# Nanobody variants against PqqD

The nanobody covers a surface of coenzyme PQQ synthesis protein D (PqqD) made up of a strand, the short loop after it and two neighbouring helices, one of them rich in acidic residues. All structures and binding effects described here are computed, and none is measured.

Target sequence: MENMSKSSRVVVAEDVVSCDLAGEAAILDLKEGIYYGLNPVGARIWNLLQEPTTVDEILKVLLEEYDVELEECRRDVCDLIKELSDNGLILVS

Starting binder sequence: QLQLVESGGGLVQAGGSMRLSCAASRNVPVPSWGWHRQAPGKQRELVAKIRRDMYEYADSVKGRFTISRDNTKNTVYLQMNSLKVEDTAVYYCAAVLRDTGEEYWGQGTQVTVSS

Co-folded model of the target and the binder:
Amino acid sequence: MENMSKSSRVVVAEDVVSCDLAGEAAILDLKEGIYYGLNPVGARIWNLLQEPTTVDEILKVLLEEYDVELEECRRDVCDLIKELSDNGLILVS
Amino acid sequence: QLQLVESGGGLVQAGGSMRLSCAASRNVPVPSWGWHRQAPGKQRELVAKIRRDMYEYADSVKGRFTISRDNTKNTVYLQMNSLKVEDTAVYYCAAVLRDTGEEYWGQGTQVTVSS
Repeated sequence: MENMSKSSRVVVAEDVVSCDLAGEAAILDLKEGIYYGLNPVGARIWNLLQEPTTVDEILKVLLEEYDVELEECRRDVCDLIKELSDNGLILVS
Repeated sequence: QLQLVESGGGLVQAGGSMRLSCAASRNVPVPSWGWHRQAPGKQRELVAKIRRDMYEYADSVKGRFTISRDNTKNTVYLQMNSLKVEDTAVYYCAAVLRDTGEEYWGQGTQVTVSS
């Protein structure tokens, strides 16, 4: 898992429709028919996932945009990535 | 040792609204809250879940129910609008602690929607 996290590329799944609403994001999983919503920080991460990327690349962007500590930010990003992956909303390669 | 106490259930007419609350007995961070329901003779199903950055709803309640939380009160809410007879069930709140994945459940509160 740790090597996968460093070199793993993540990107939004193909069967997922989303839109930006006032800095938040709404996501519809067309396959399962489940509605998801993301708060502004989650929406920012989701927008970065529109192109293949890595956790470290996401962290670099967030650390420049938000006043947060690295390890707290890493933990929060990894938690969201895991949740998105567990729900089939992103692809991990 | 974490106890979850639901409140707010009862009898309501179809088309009506109701708000459920669930409070944790201790002031601890709860990263994930959920509401589930179980109708007579059926399995418990997810209704809504809220995490730090993400929330989700079952399709059957989307647009009618809203999950929210107040971290200062260690409380999660479920606002239920446009209630249907099919929403009749015992509603349970759930909390998942981050480190252990340990899941805690409330006692449940009955919601009955009459036509």

Numbering is sequential along each chain and follows no antibody scheme. Every change is in the binder, and each variant is built on the template, meaning the best design so far.

1. Y55T+E56R+R98E. In CDR2, Y55 pairs its backbone with target G37 and E56 rests on target I34 and Y36; in CDR3, R98 forms a salt bridge with target D79. Predicted binding deteriorates after these changes. The variant cannot be placed reliably on the target. Glutamate near D79 may be repelled, but no single change can be blamed.

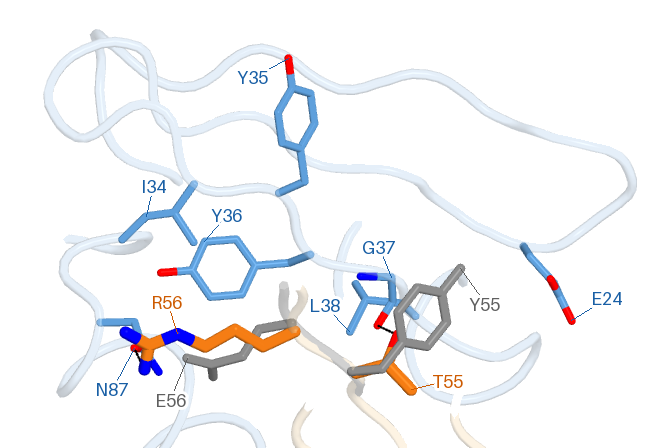
E56R and Y55T near target I34, Y36 and G37, with old side chains in gray, new ones in orange and target residues in blue. In every panel, a dashed line is a polar contact in that particular model; the text counts only contacts that most of the models share.

2. D53P. D53, in CDR2, touches target N39 and hydrogen-bonds to it, including backbone to backbone. Judged against the template, the change confers diminished predicted binding. No dependable binding geometry emerges. Proline restricts the backbone and lacks an amide hydrogen, so it may disrupt that pairing.

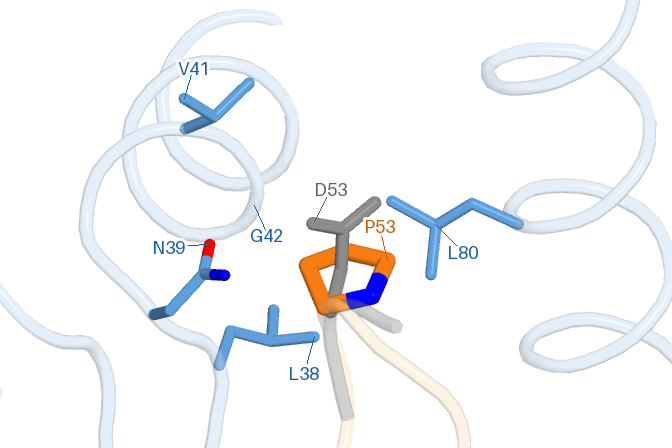
D53P with target L38, N39 and V41.

3. D53L. The same aspartate, whose only partner is target N39, is replaced. Per the model, the change boosts affinity, and the variant becomes the template. L53 keeps the backbone bond and reaches target V41, G42, D76 and L80, while binder Y55 gains a hydrogen bond to target E24. Leucine probably fills a largely nonpolar hollow between the helices.

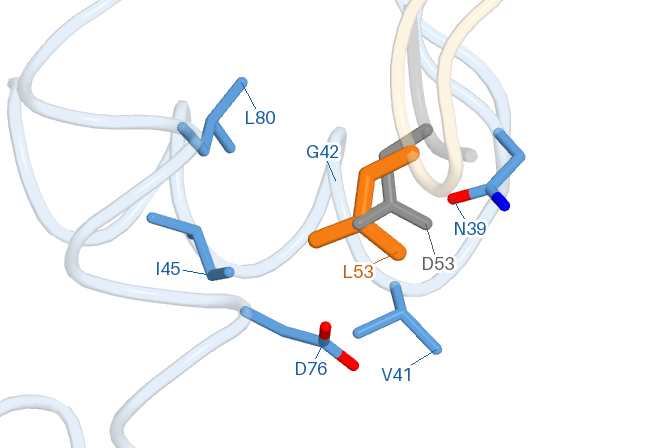
D53L with target N39, V41, G42, D76 and L80.

4. R51I+L53S+Y55F. In CDR2, R51 forms a salt bridge with target E83, L53 occupies the hollow, and Y55 bonds to target E24 and G37. The computed outcome is a large loss of binding. The complex is too uncertain to assign contacts. Removing both the bridge and the leucine is a plausible cause, though the effects cannot be separated.

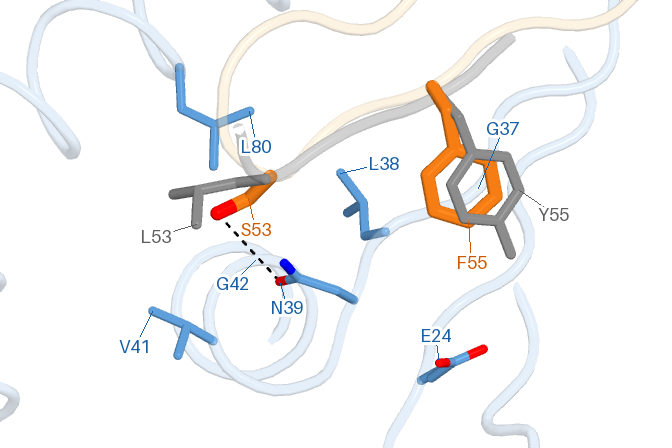
L53S and Y55F with target E24, G37, N39 and L80.

5. R98K. R98 bridges to target D79 and lies against the like-charged target R75. The variant is predicted to be affinity-lowering. K98 only grazes R75 and loses the bridge, suggesting that arginine's longer reach and broad charged group matter beyond charge alone.

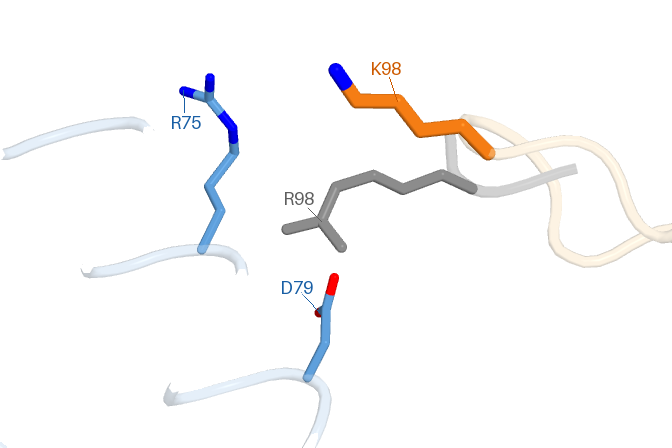
R98K with target R75 and D79.

6. R51K. R51 leans on target E83 and pairs with its charge. Once lysine is introduced, the modelled interaction weakens. K51 keeps both contacts, while binder M54 trades target E83 for L84. These small shifts do not clearly explain the loss.

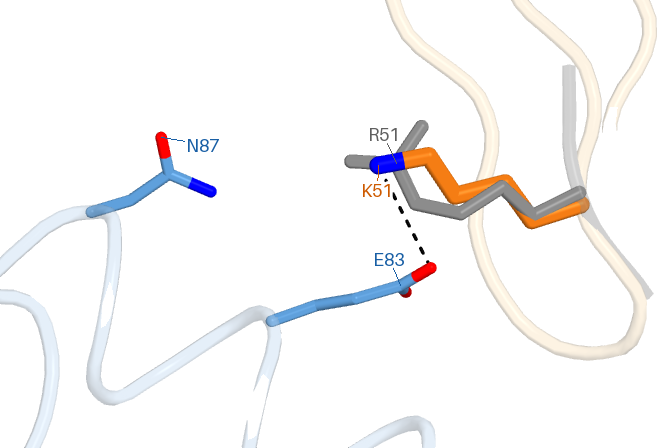
R51K with target E83 and N87.

7. R52K. R52, in CDR2, has a backbone hydrogen bond to target N39 and salt bridges to target E72 and D76. Predicted binding improves after the change, which is carried forward. K52 makes the same contacts with the loop and the acidic helix, so they leave the gain unexplained.

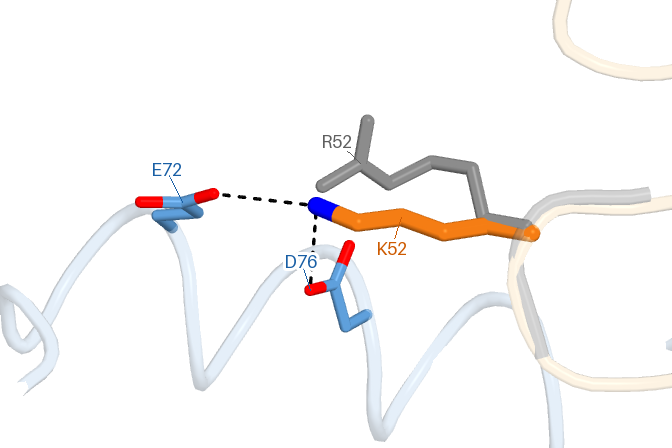
R52K with target E72 and D76.

8. E56Q. E56 rests against target Y36. Relative to the template, the change confers no real difference in predicted binding, and E56 stays. Q56 touches the same ring, so this contact apparently needs no negative charge.

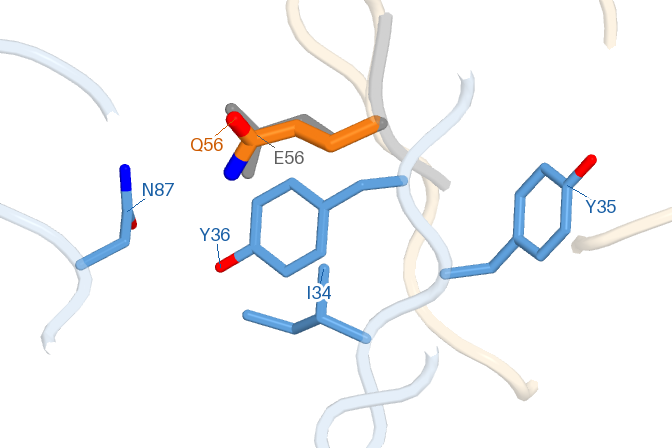
E56Q with target I34, Y35 and Y36.

9. R51S+Y55T+E56Q. R51 bridges to target E83, Y55 lies over target Y35 and G37, and E56 touches target Y36. According to the model, the combination raises affinity, and all three changes enter the template. S51 hydrogen-bonds to E83, T55 keeps only the backbone bond to G37, and Q56 remains on Y36. Since E56Q alone is neutral, the smaller residues at 51 and 55 may let CDR2 settle better, but neither is isolated.

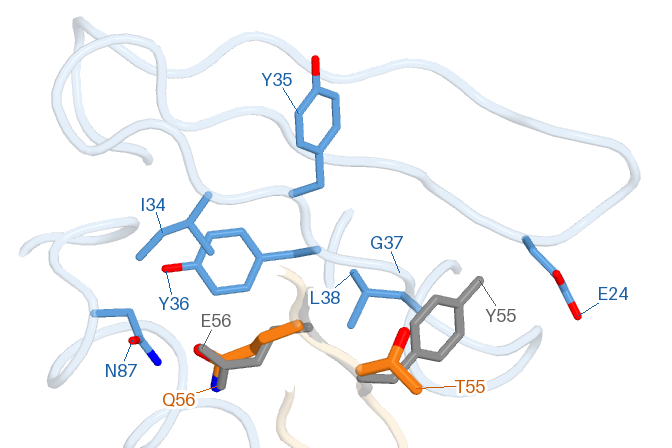
Y55T and E56Q with target Y35, Y36 and G37.

10. L53N+Q56H+R98Q. L53 fills the hollow, Q56 touches target Y36, and R98 bridges to target D79. The predicted outcome is a large loss of binding. N53 contacts only target N39, H56 adds target I34, and Q98 holds D79 by a hydrogen bond. Binder framework residue D59 also lets go of target G33 and Y35. Lost nonpolar contact and lost charge pairing may both contribute.

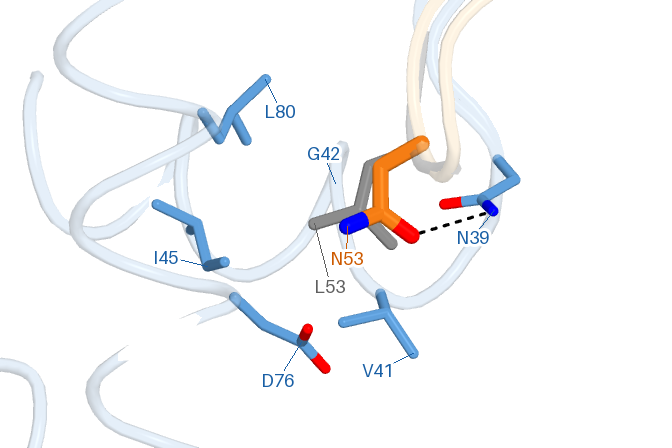
L53N with target N39, V41, G42 and L80.

11. P31L. P31, in CDR1, has no lasting contact with the target. The variant is computed to be affinity-enhancing and becomes the template. L31 lies against target D79, binder M54 reaches target L84, and binder R98 adds bridges to target E72 and D76, although binder L53 leaves D76. Leucine may both add contact surface and help seat the other loops on the acidic helix.

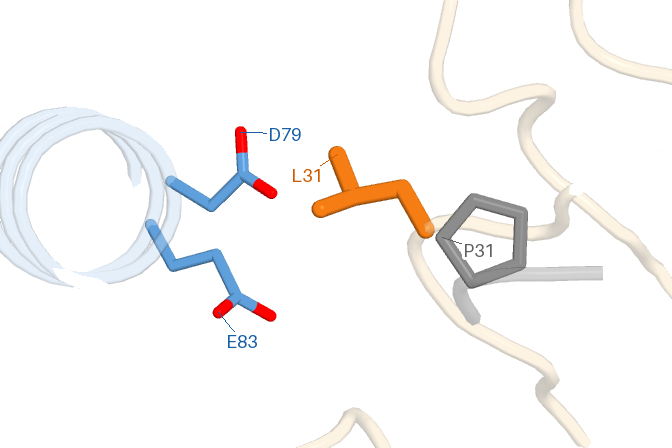
P31L with target D79 and E83.

12. S51T. S51 hydrogen-bonds to target E83. With threonine in place, the predicted interaction weakens sharply. T51 keeps the bond and presses against E83, while binder L53 loses its packing against target N39 and binder Q56 gains target I34. The branching methyl may nudge CDR2 out of position, though the contacts hardly account for so large an effect.

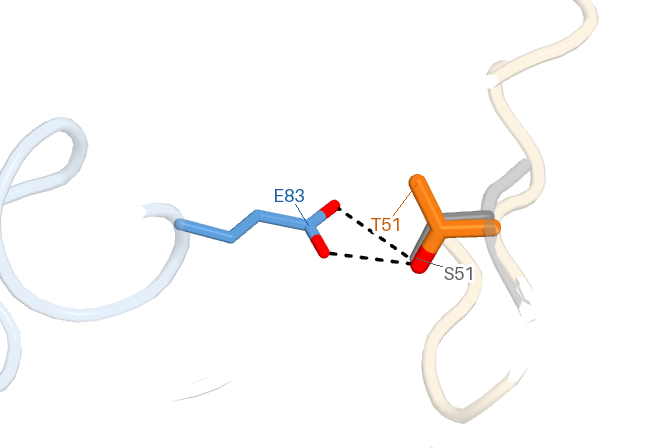
S51T with target E83.

13. M54L. M54, in CDR2, sits among target Y36, L38, L80, E83 and L84. Modelled binding remains comparable, and the template keeps methionine. L54 touches the same residues, suggesting that this mostly hydrophobic pocket accepts either nonpolar side chain.

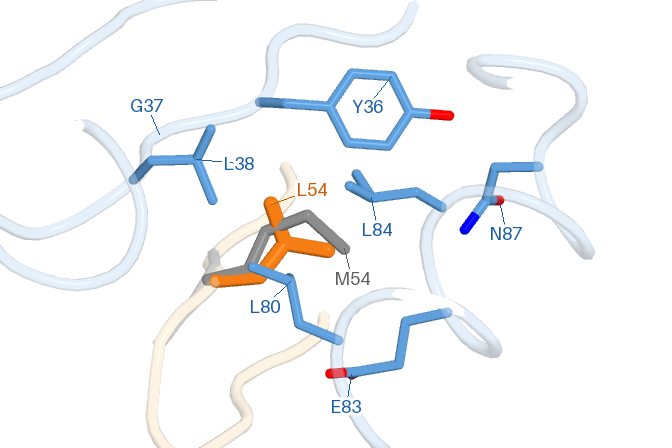
M54L with target Y36, L38, L80, E83 and L84.

14. L31R+L53T+T55Y. L31 touches target D79, L53 fills the hollow, and T55 pairs with the backbone of target G37. Judged against the template, the set confers greatly diminished predicted binding. R31 gains a bridge to D79 and Y55 covers target Y35 and G37, but T53 misses target V41 and L80, and binder M54 loses target L84. The lost hydrophobic contacts probably outweigh the additions, though no change is isolated.

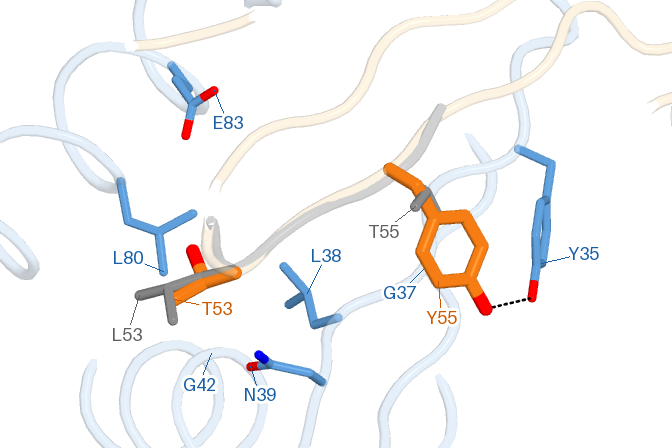
L53T and T55Y with target Y35, G37, N39 and G42.

15. T55L. T55 meets target G37 through its backbone alone. Per the model, the change probably does not alter affinity, and the template stands. L55 keeps that bond, and binder Y57 gains side contact with target Y35. The side chain at 55 seems to contribute little here.

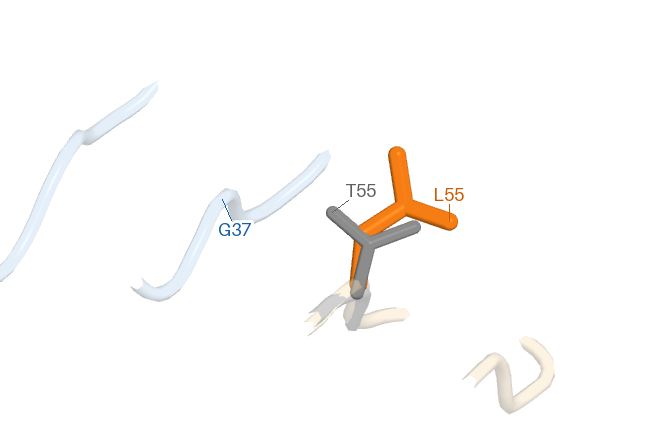
T55L with target G37.

16. L53D+T55E+R98K. L53 occupies the hollow, T55 pairs with target G37, and R98 bridges to target E72, D76 and D79. The expected outcome is a loss of binding. D53 retreats to target N39, E55 keeps the backbone bond, and K98 bridges only to D79. This agrees with the single changes at 53 and 98, while the share of T55E is unknown.

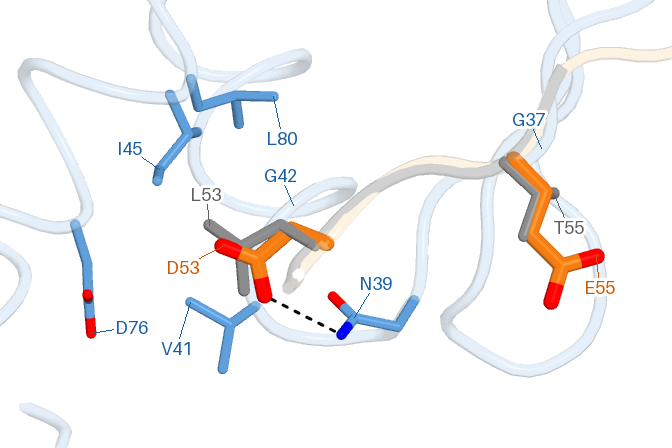
L53D and T55E with target G37, N39, V41 and L80.

17. T55N. The only contact of T55 is again its backbone bond to target G37. The variant is modelled as affinity-preserving, and threonine stays. N55 adds a hydrogen bond to the G37 backbone, which perhaps merely replaces one to water.

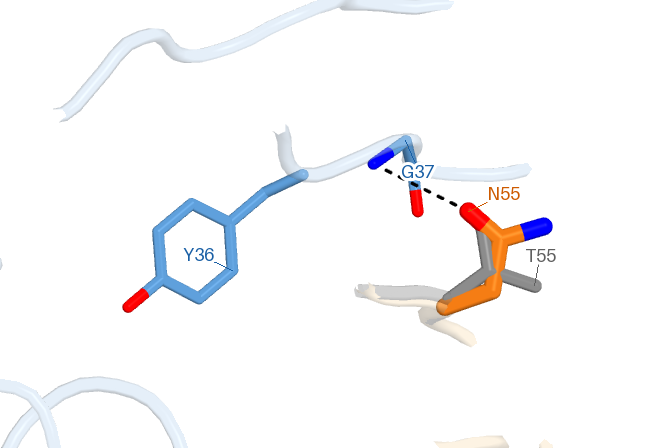
T55N with target Y36 and G37.

18. M54H. M54 fills the pocket lined by target Y36, L38, L80, E83 and L84. Once histidine is introduced, the computed interaction weakens greatly. H54 loses Y36 and L84 and hydrogen-bonds to target D79, while target E83 exchanges binder S51 for binder K49 and Q56. A rigid polar ring likely fits this greasy pocket poorly.

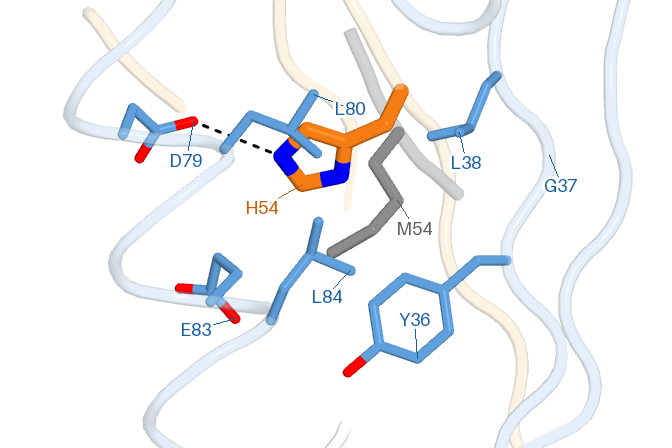
M54H with target Y36, L38, D79, L80 and L84.

19. V28I+L31K+M54L. V28, in CDR1, makes no persistent target contact, L31 touches target D79, and M54 fills the pocket. Predicted binding deteriorates after these changes. I28 also finds no steady partner, K31 touches D79 without a salt bridge, and L54 misses target L84. Binder R98 loses its bridge to target E72, and binder L53 its packing against target N39. As M54L alone is neutral, L31K is a plausible cause, but it is not tested separately.

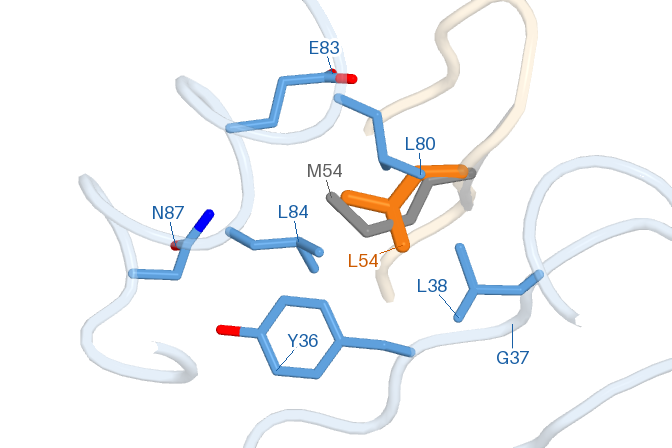
M54L with target Y36, L38, L80 and L84.

The best design overall is variant 11, which carries P31L+R51S+R52K+D53L+Y55T+E56Q. It is predicted to bind far better than the start, and its interface is modelled with confidence.

Final binder sequence: QLQLVESGGGLVQAGGSMRLSCAASRNVPVLSWGWHRQAPGKQRELVAKISKLMTQYADSVKGRFTISRDNTKNTVYLQMNSLKVEDTAVYYCAAVLRDTGEEYWGQGTQVTVSS

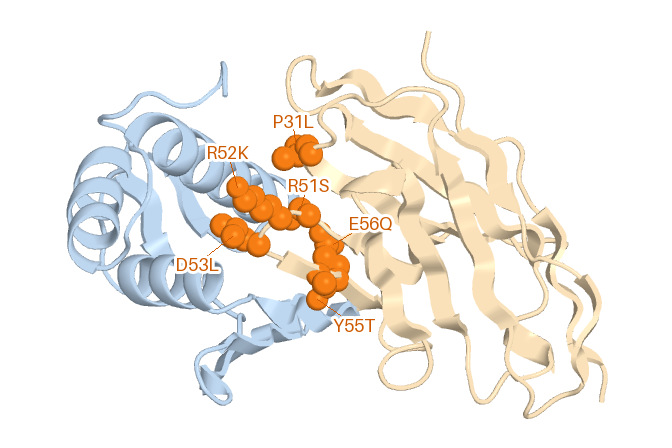
The whole final complex, with the target in pale blue, the binder in pale orange and side chains that differ from the start as orange spheres.

The predictions favor a binder that runs its backbone along the target's strand and loop, pairing binder positions 53, 55, 57 and 59 with target N39, G37, Y35 and G33, respectively. Two hydrophobic side chains anchor this stretch: leucine at 53, against target V41, G42 and L80, and methionine or leucine at 54, among target Y36, L38, L80 and L84. Their neighbours are more permissive, with threonine, leucine and asparagine comparable at 55, and glutamate and glutamine at 56.

Along the acidic helix, the predictions favor particular side chains over positive charge in general. The binder does best with lysine at 52 facing target E72 and D76, arginine at 98 spanning those residues and D79, leucine at 31 resting on D79, and serine at 51 bonding to target E83. They argue against proline or short polar residues at 53, histidine at 54, threonine at 51 and lysine in place of arginine at 51 or 98. They also disfavor gaining a hydrogen bond or salt bridge at the cost of the hydrophobic contacts at 53 and 54.